Substitutions in an antibody Fv modelled against a ribonuclease P protein

The target was the ribonuclease P protein component from Rhizobiaceae: MSEEDNKKPVGRLKSRSQFLVVRNGERRKGPLFLLEVLNRNDVTLIPRIGFTVTKKQGDAVRRNRIRRRLKEAVRLSAKKILKPGHDYVIIAKRDVLFASFEDLCTHFIERVN

The starting Fv, numbered sequentially along each chain, was: VH: EVQLVESGGGLVQPDGSLRLSCAVSGYSIKIYLYINWIRQTPGKGLEWVASVGYYGSTDYNPSVKGRITISRDGSKNTFYLQMNSLRAEDTAVYYCAKSAILDGIEFLDVWGQGTLVTVSS VL: DIQLTQSPSSLSASVGDRVTITCRASKSVGSNLSNFLNWYQQKPGRAPKLLIYAASTLQSGVPSRFSGSGSGTDFTLTISSLQPEDFATYYCQQSLLDDFTFGQGTKVEIK

Predicted starting complex, target first:
């Protein structure tokens, strides 16, 4: 069995209503971001992930850099660790700009588990 | 074991300035550490003032934003609270306290002894 | 912004009594899955000390006579058999928002 057989699809949350529903789920605080997790109670659904960076975290250039770093950090690991039937939202803090890429990945994995 | 020691409190005139220090020992400051300043008055009890993370991110209570700056000296494991334009209502005991996060829940597990700031009227 | 209101503001009790303190949040600070509500004890002249985090989990070294319960907006701290060293002020605190807020405190005095 190849390693690619373990890379299941991961969807994206895009609409405001999707994000609002996930806000009613479980919250897990961390030093680099807050994670929201919602079990949709249907294991046939692909997992989905969304990213939020509020204006509190800086100007548009800073916020876009935060988003990019988070998306890259989770890109490979998300397929291995995100559970079917679950929606995830990462709400980033400014420290994402300064943490090493390895730390970002480690913190993401710790919060999902 | 982690210890926090505040210093720099004292008597100050209205509209004056004061810098508080929080020295952290017994902990590797290289990992994700948040230090919080909490103040206490008889009238308002415990009030969160500001927080700073290891990488320098900051948060402030809206009531003190613009007058108070929190920072970190990474080479000395020391955190600072710079207070400007002080008012009588800023009179309080100021504590620094360390955040802990376990199973995604944040709480304040280690506190310093406190330092008194008195703004004379 | 989340306001926390404790009841009662003060109480007098005898050694051995069961003491109950409540904390009510103006907005939910969690769910059955997680509760961002912590309890602290403070003795005169001393800093607050963590007793309970996540509504019901005892901090290491805290006597088992302390317990916490509740979810959402309504939380309770219970001391099952009050001891002389338990005379202090108790505070609840929410950590759901980064803007932490504390209850006004409950002073427990010996009678």
């Amino acid at each position: 069995m190849s390693e690619e057989d373990n890379k299941k699809p991961v969807g994206r949350l895009k609409s405001r209503s999707q994000f609002l529903v996930v806000r009613n789920g479980e919250r897990r605080k961390g030093p680099l971001f807050l994670l929201e997790v919602l079990n949709r109670n249907d294991v046939t659904l692909i997992p989905r992930i969304g990213f939020t960076v509020t204006k509190k975290q800086g100007d548009a250039v800073r916020r876009n850099r935060i988003r990019r770093r988070l998306k890259e950090a989770v890109r490979l690991s998300a397929k291995k660790i995100l559970k079917p039937g679950h929606d995830y939202v990462i709400i980033a803090k400014r420290d994402v700009l300064f943490a090493s890429f390895e730390d970002l990945c480690t913190h993401f994995i710790e919060r999902v588990n | 074991e982690v210890q926090l020691v505040e210093s720099g409190g004292g008597l100050v005139q209205p509209d004056g300035s004061l810098r508080l220090s929080c020295a952290v020992s017994g902990y590797s400051i290289k990992i994700y550490l948040y230090i919080n300043w909490i103040r206490q008055t008889p009238g308002k009890g415990l009030e969160w003032v500001a927080s700073v993370g290891y990488y320098g991110s900051t948060d402030y209570n809206p009531s003190v934003k613009g007058r108070i700056t929190i920072s970190r000296d990474g080479s000395k494991n020391t955190f600072y609270l710079q207070m400007n334009s002080l008012r009588a209502e800023d009179t309080a005991v100021y504590y620094c306290a360390k955040s802990a996060i376990l199973d995604g829940i944040e709480f304040l597990d280690v506190w310093g002894q406190g330092t008194l700031v008195t703004v004379s009227s | 912004d989340i306001q926390l209101t404790q009841s009662p503001s003060s109480l007098s009790a005898s050694v051995g009594d069961r003491v109950t303190i409540t904390c009510r949040a103006s907005k939910s600070v969690g769910s059955n899955l997680s509760n961002f509500l912590n309890w602290y004890q403070q003795k005169p002249g001393r800093a607050p000390k963590l007793l309970i985090y996540a509504a019901s989990t005892l901090q290491s070294g805290v006597p088992s006579r302390f317990s916490g319960s509740g979810s959402g907006t309504d939380f309770t701290l219970t001391i099952s058999s009050l001891q002389p060293e338990d005379f202090a002020t108790y505070y609840c605190q929410q950590s759901l928002l980064d803007d932490f807020t504390f209850g006004q405190g409950t002073k427990v005095e010996i009678k």

All structures and binding effects described here were predicted by computation, and none was measured.

The first mutant changed light-chain serine 34 to leucine in CDR-L1, where the serine grazed target Glu26. It scored below the starting design, which served as the reference. No reliable pose emerged, so any crowding by the larger side chain remained conjecture.

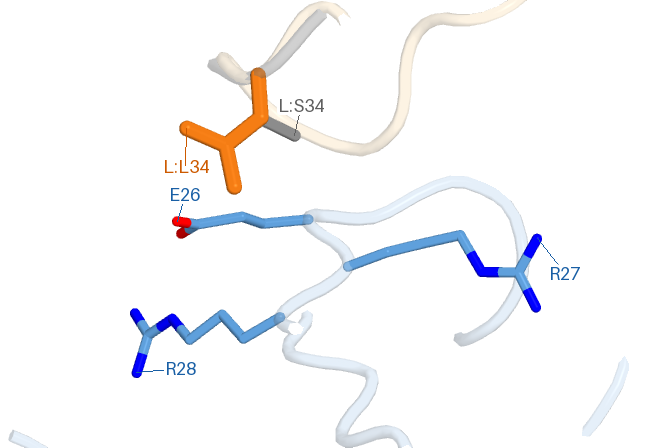
Light-chain serine 34 to leucine, laid onto the earlier pose near target Glu26, Arg27 and Arg28, with the old side chain gray, the new one orange and target residues blue. These views use one predicted model apiece and draw its polar contacts as dashes; only those that persist from model to model count as bonds in the text.

Heavy-chain glycine 56, whose backbone hydrogen-bonded to target Arg94 from CDR-H2, was changed to glutamate. Predicted affinity was lower, and the binding geometry was uncertain. The loop may have depended on the backbone freedom of glycine.

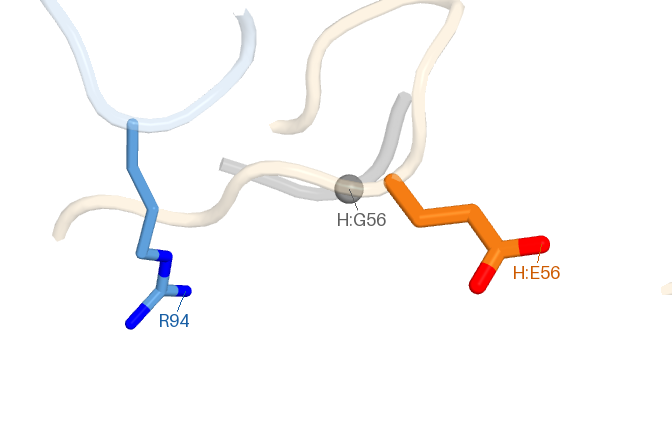
Heavy-chain glycine 56 to glutamate, with target Arg94.

Light-chain leucine 33 to glutamate replaced a CDR-L1 residue that rested against target Glu26. The substitution was computed to be unfavorable. Without a trustworthy pose, repulsion between the carboxylates was only a plausible explanation.

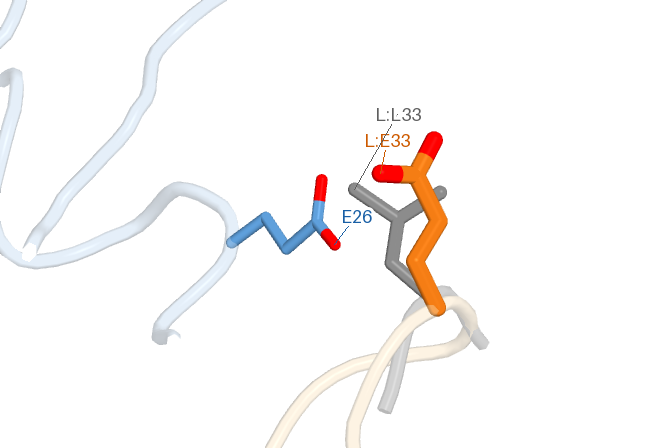
Light-chain leucine 33 to glutamate, with target Glu26.

Also in CDR-L1, light-chain phenylalanine 36 lay against target Arg27 and Lys29 and was changed to tyrosine. This mutant scored below the reference and could not be placed with confidence. There may have been no room or partner for the hydroxyl.

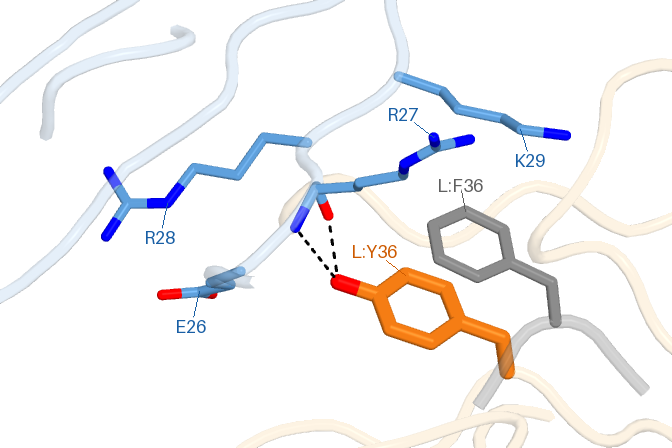
Light-chain phenylalanine 36 to tyrosine, with target Glu26, Arg27, Arg28 and Lys29.

Light-chain phenylalanine 36 to tryptophan altered the same contact with target Arg27 and Lys29. It was predicted to be damaging, again with an unresolved pose. Together with the tyrosine result, this tentatively suggested a site suited to a compact, nonpolar ring.

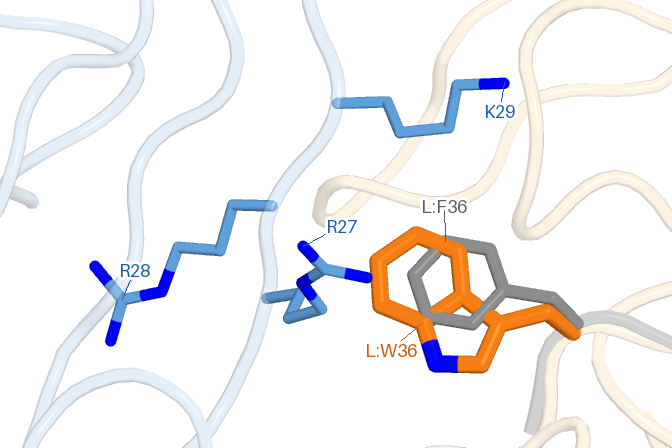
Light-chain phenylalanine 36 to tryptophan, with target Arg27, Arg28 and Lys29.

In CDR-L3, light-chain leucine 96, which packed against target Arg27, was changed to aspartate. The substitution was predicted to destabilize the complex. No dependable geometry was obtained, but a short acid would probably cover the aliphatic part of the arginine poorly.

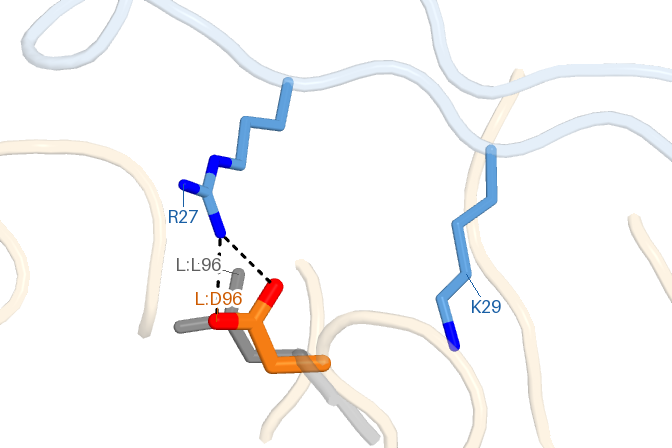
Light-chain leucine 96 to aspartate, with target Arg27 and Lys29.

Heavy-chain tyrosine 34 to aspartate removed a CDR-H1 ring that lay on target Pro31 and hydrogen-bonded to its backbone. Predicted affinity was much higher, and this mutant became the reference. The aspartate itself made no persistent target contact, and heavy-chain Tyr32 left target Pro31 and His107. However, heavy-chain Tyr54 and Tyr55 gained backbone hydrogen bonds to target Asp95, and Tyr55 also reached target Asp103. Removing the bulky ring may have let CDR-H2 settle against the helical part of the site.

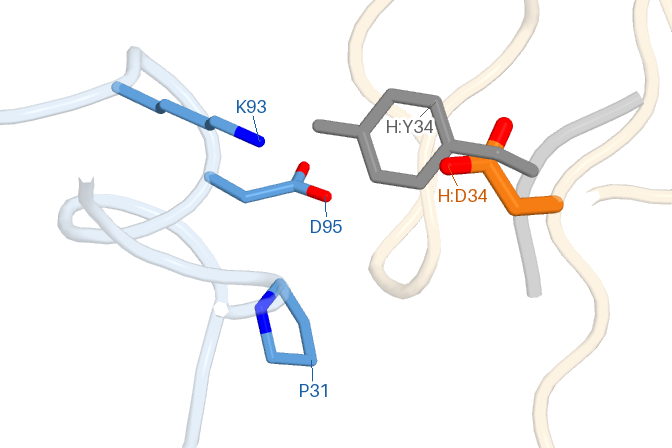
Heavy-chain tyrosine 34 to aspartate, with target Pro31, Lys93 and Asp95.

Heavy-chain glycine 104 in CDR-H3, which formed a backbone-to-backbone hydrogen bond with target Lys29, was changed to glutamate. The mutant scored far below the reference. The glutamate kept that bond, packed against target Arg28 and formed a salt bridge with target Arg111, so its contacts did not explain the result. The cost of desolvating an acid near target Glu110 was one possibility.

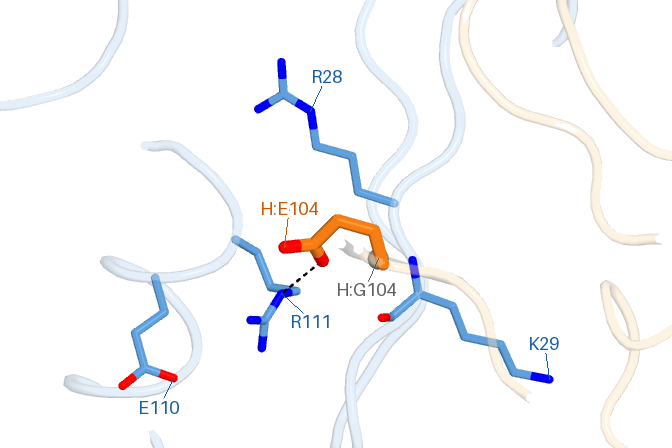
Heavy-chain glycine 104 to glutamate, with target Arg28, Lys29, Glu110 and Arg111.

Light-chain leucine 96 was next changed to glutamate. In the current reference, the leucine touched target Arg27 and Leu34, and its backbone hydrogen-bonded to target Lys29. The substitution was computed to be unfavorable. A salt bridge to Arg27 replaced those contacts, and light-chain Asp98 lost its salt bridge to Lys29, although heavy-chain Glu106 gained one to target Lys93. As with aspartate, charge pairing seemed a poor exchange for nonpolar packing.

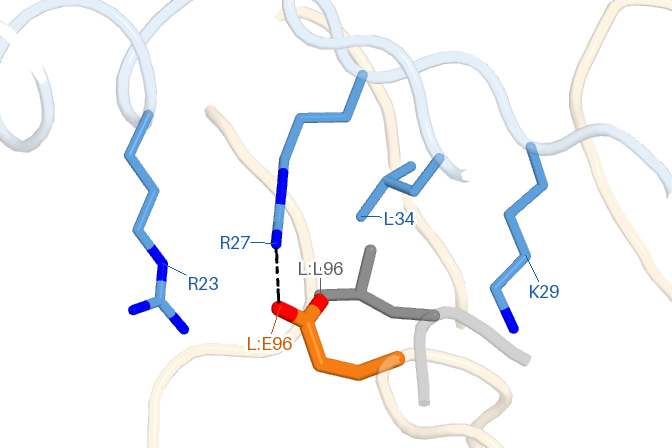
Light-chain leucine 96 to glutamate, with target Arg23, Arg27, Lys29 and Leu34.

Heavy-chain isoleucine 101 to phenylalanine altered a CDR-H3 residue lying over target Gly30 and Pro31. It was predicted to stabilize the complex and was carried forward, with heavy-chain Asp34, in a new reference. The ring extended the packing to target Lys29, and heavy-chain Tyr32 regained target His107. Glycine leaves the target backbone exposed, which probably suited a flat ring. The improvement came although heavy-chain Tyr54 and Tyr55 lost their backbone bonds to target Asp95, and heavy-chain Asp59 its salt bridge to target Lys56.

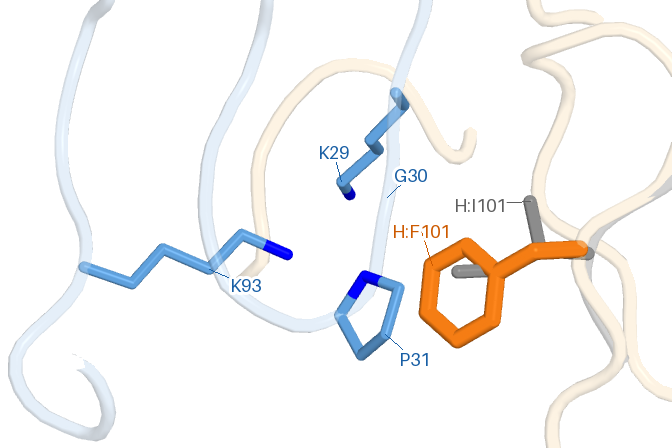
Heavy-chain isoleucine 101 to phenylalanine, with target Lys29, Gly30, Pro31 and Lys93.

Heavy-chain tyrosine 55 was changed to arginine. The tyrosine had contacted target Leu32, Asp95, Phe98, Ala99 and Asp103, hydrogen-bonding to the last. Predicted affinity was much lower. The arginine retained packing only with Asp95 and Phe98 and bonded to the Phe98 backbone, while light-chain Leu96 lost its hydrogen bond to target Lys29. Despite its acidic residues, this patch apparently needed a broad aromatic surface more than a positive charge.

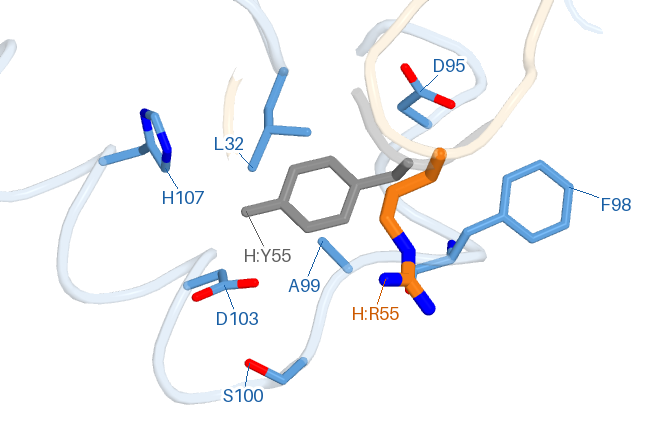
Heavy-chain tyrosine 55 to arginine, with target Leu32, Asp95, Phe98, Ala99, Asp103 and His107.

Light-chain serine 34, by now hydrogen-bonded to the backbone of target Arg27, was changed to phenylalanine. This was predicted to be strongly damaging. The ring leaned on target Glu26, and the hydrogen bond disappeared. Like the leucine mutant, it pointed to a preference for a small polar side chain beside the target strand.

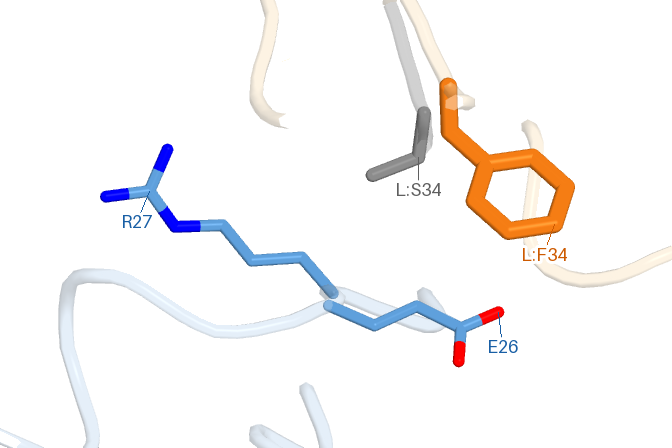
Light-chain serine 34 to phenylalanine, with target Glu26 and Arg27.

Light-chain phenylalanine 100 to leucine shortened a CDR-L3 residue in marginal contact with target Lys29. It was predicted to be tolerated, scoring about level with the reference, and was not carried forward. The leucine had no lasting target contact, and heavy-chain Tyr54 took over from heavy-chain Tyr32 at target His107. The original ring probably contributed little directly.

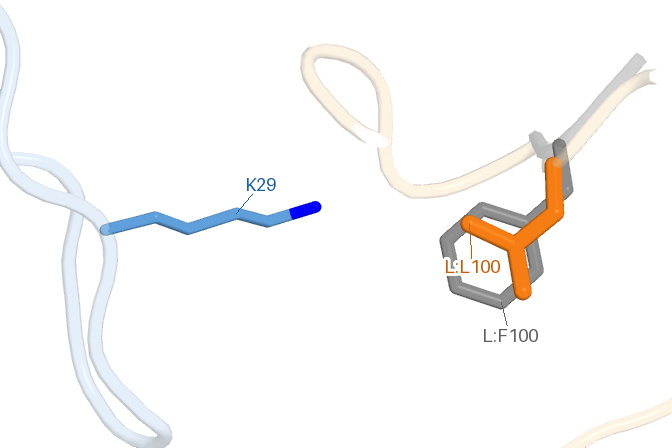
Light-chain phenylalanine 100 to leucine, with target Lys29.

Heavy-chain glycine 104, with its backbone bond to target Lys29, was then changed to histidine. The substitution was predicted to be advantageous and joined the reference. Histidine preserved that bond, packed against target Arg28 and Arg111, and hydrogen-bonded to Arg111. Heavy-chain Tyr54, Tyr55 and Gly56 also gained backbone bonds to target Asp95, while heavy-chain Tyr32 left target His107. Since glutamate had reached the same arginines, a largely neutral ring able to stack against them seemed the better match, though the two mutants came from different references.

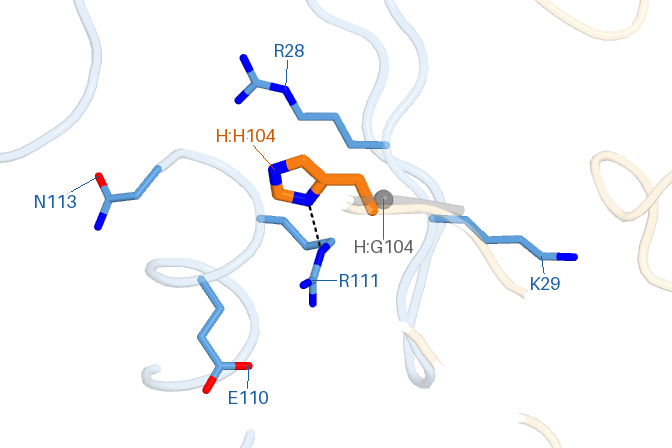
Heavy-chain glycine 104 to histidine, with target Arg28, Lys29, Glu110, Arg111 and Asn113.

Light-chain glycine 30, which just brushed target Arg27 from CDR-L1, was changed to tryptophan. The mutant scored far below the reference. Tryptophan found no consistent partner on the target, and heavy-chain Tyr55 lost its packing on target Asp103 and its hydrogen bond to target His107. An altered loop may have shifted the whole Fv, although local contacts did not establish the cause.

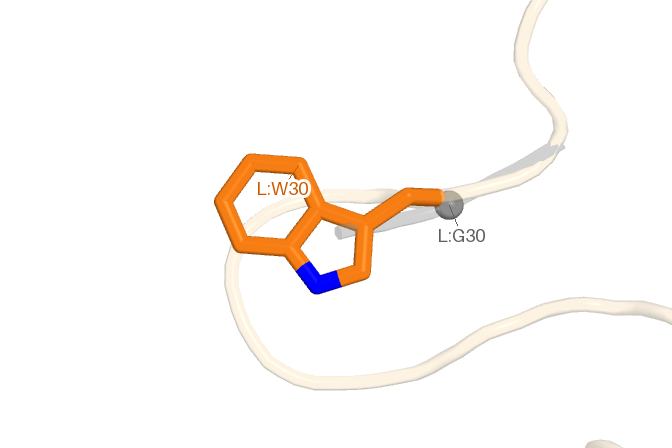
Light-chain glycine 30 to tryptophan, with the earlier binder laid onto the new pose and no target residue near enough to be drawn.

The best design combined three heavy-chain substitutions: tyrosine 34 to aspartate, isoleucine 101 to phenylalanine and glycine 104 to histidine. It scored far above the starting design, and its interface was predicted with confidence.

Its sequence was: VH: EVQLVESGGGLVQPDGSLRLSCAVSGYSIKIYLDINWIRQTPGKGLEWVASVGYYGSTDYNPSVKGRITISRDGSKNTFYLQMNSLRAEDTAVYYCAKSAFLDHIEFLDVWGQGTLVTVSS VL: DIQLTQSPSSLSASVGDRVTITCRASKSVGSNLSNFLNWYQQKPGRAPKLLIYAASTLQSGVPSRFSGSGSGTDFTLTISSLQPEDFATYYCQQSLLDDFTFGQGTKVEIK

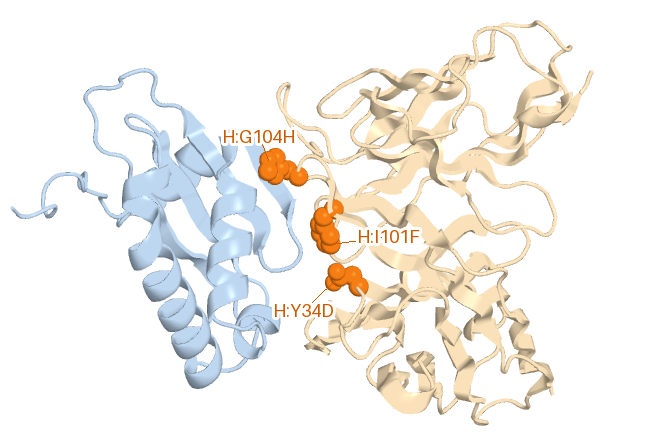
The whole final complex, with the target pale blue, the binder pale orange and side chains that differ from the start as orange spheres.

Overall, the predictions favored a binder that gripped two regions of the target. Along the stretch from Glu26 to Pro31, target Lys29 was central, forming hydrogen bonds with the backbones of heavy-chain His104 and light-chain Ser95 and Leu96, and salt bridges with heavy-chain Glu106 and light-chain Asp98. Around it, the preferred residues were an aromatic ring at heavy-chain 101, histidine at heavy-chain 104, leucines at light-chain 33 and 96, phenylalanine at light-chain 36 and a small hydrogen-bonding side chain at light-chain 34.

In the helical region, the predictions favored heavy-chain Tyr55 spread across target Phe98, Ala99 and Asp103, with the CDR-H2 backbone bonded to target Arg94 and Asp95. Aspartate was preferred to tyrosine at heavy-chain 34, perhaps for its size, since it ended near the like charge of target Asp95. The changes to avoid were added bulk at light-chain 30, 34 and 36, arginine at heavy-chain 55, and acids at heavy-chain 56 and 104 or light-chain 33 and 96. Although the site was rich in arginine and lysine, a new salt bridge was not enough to raise predicted affinity.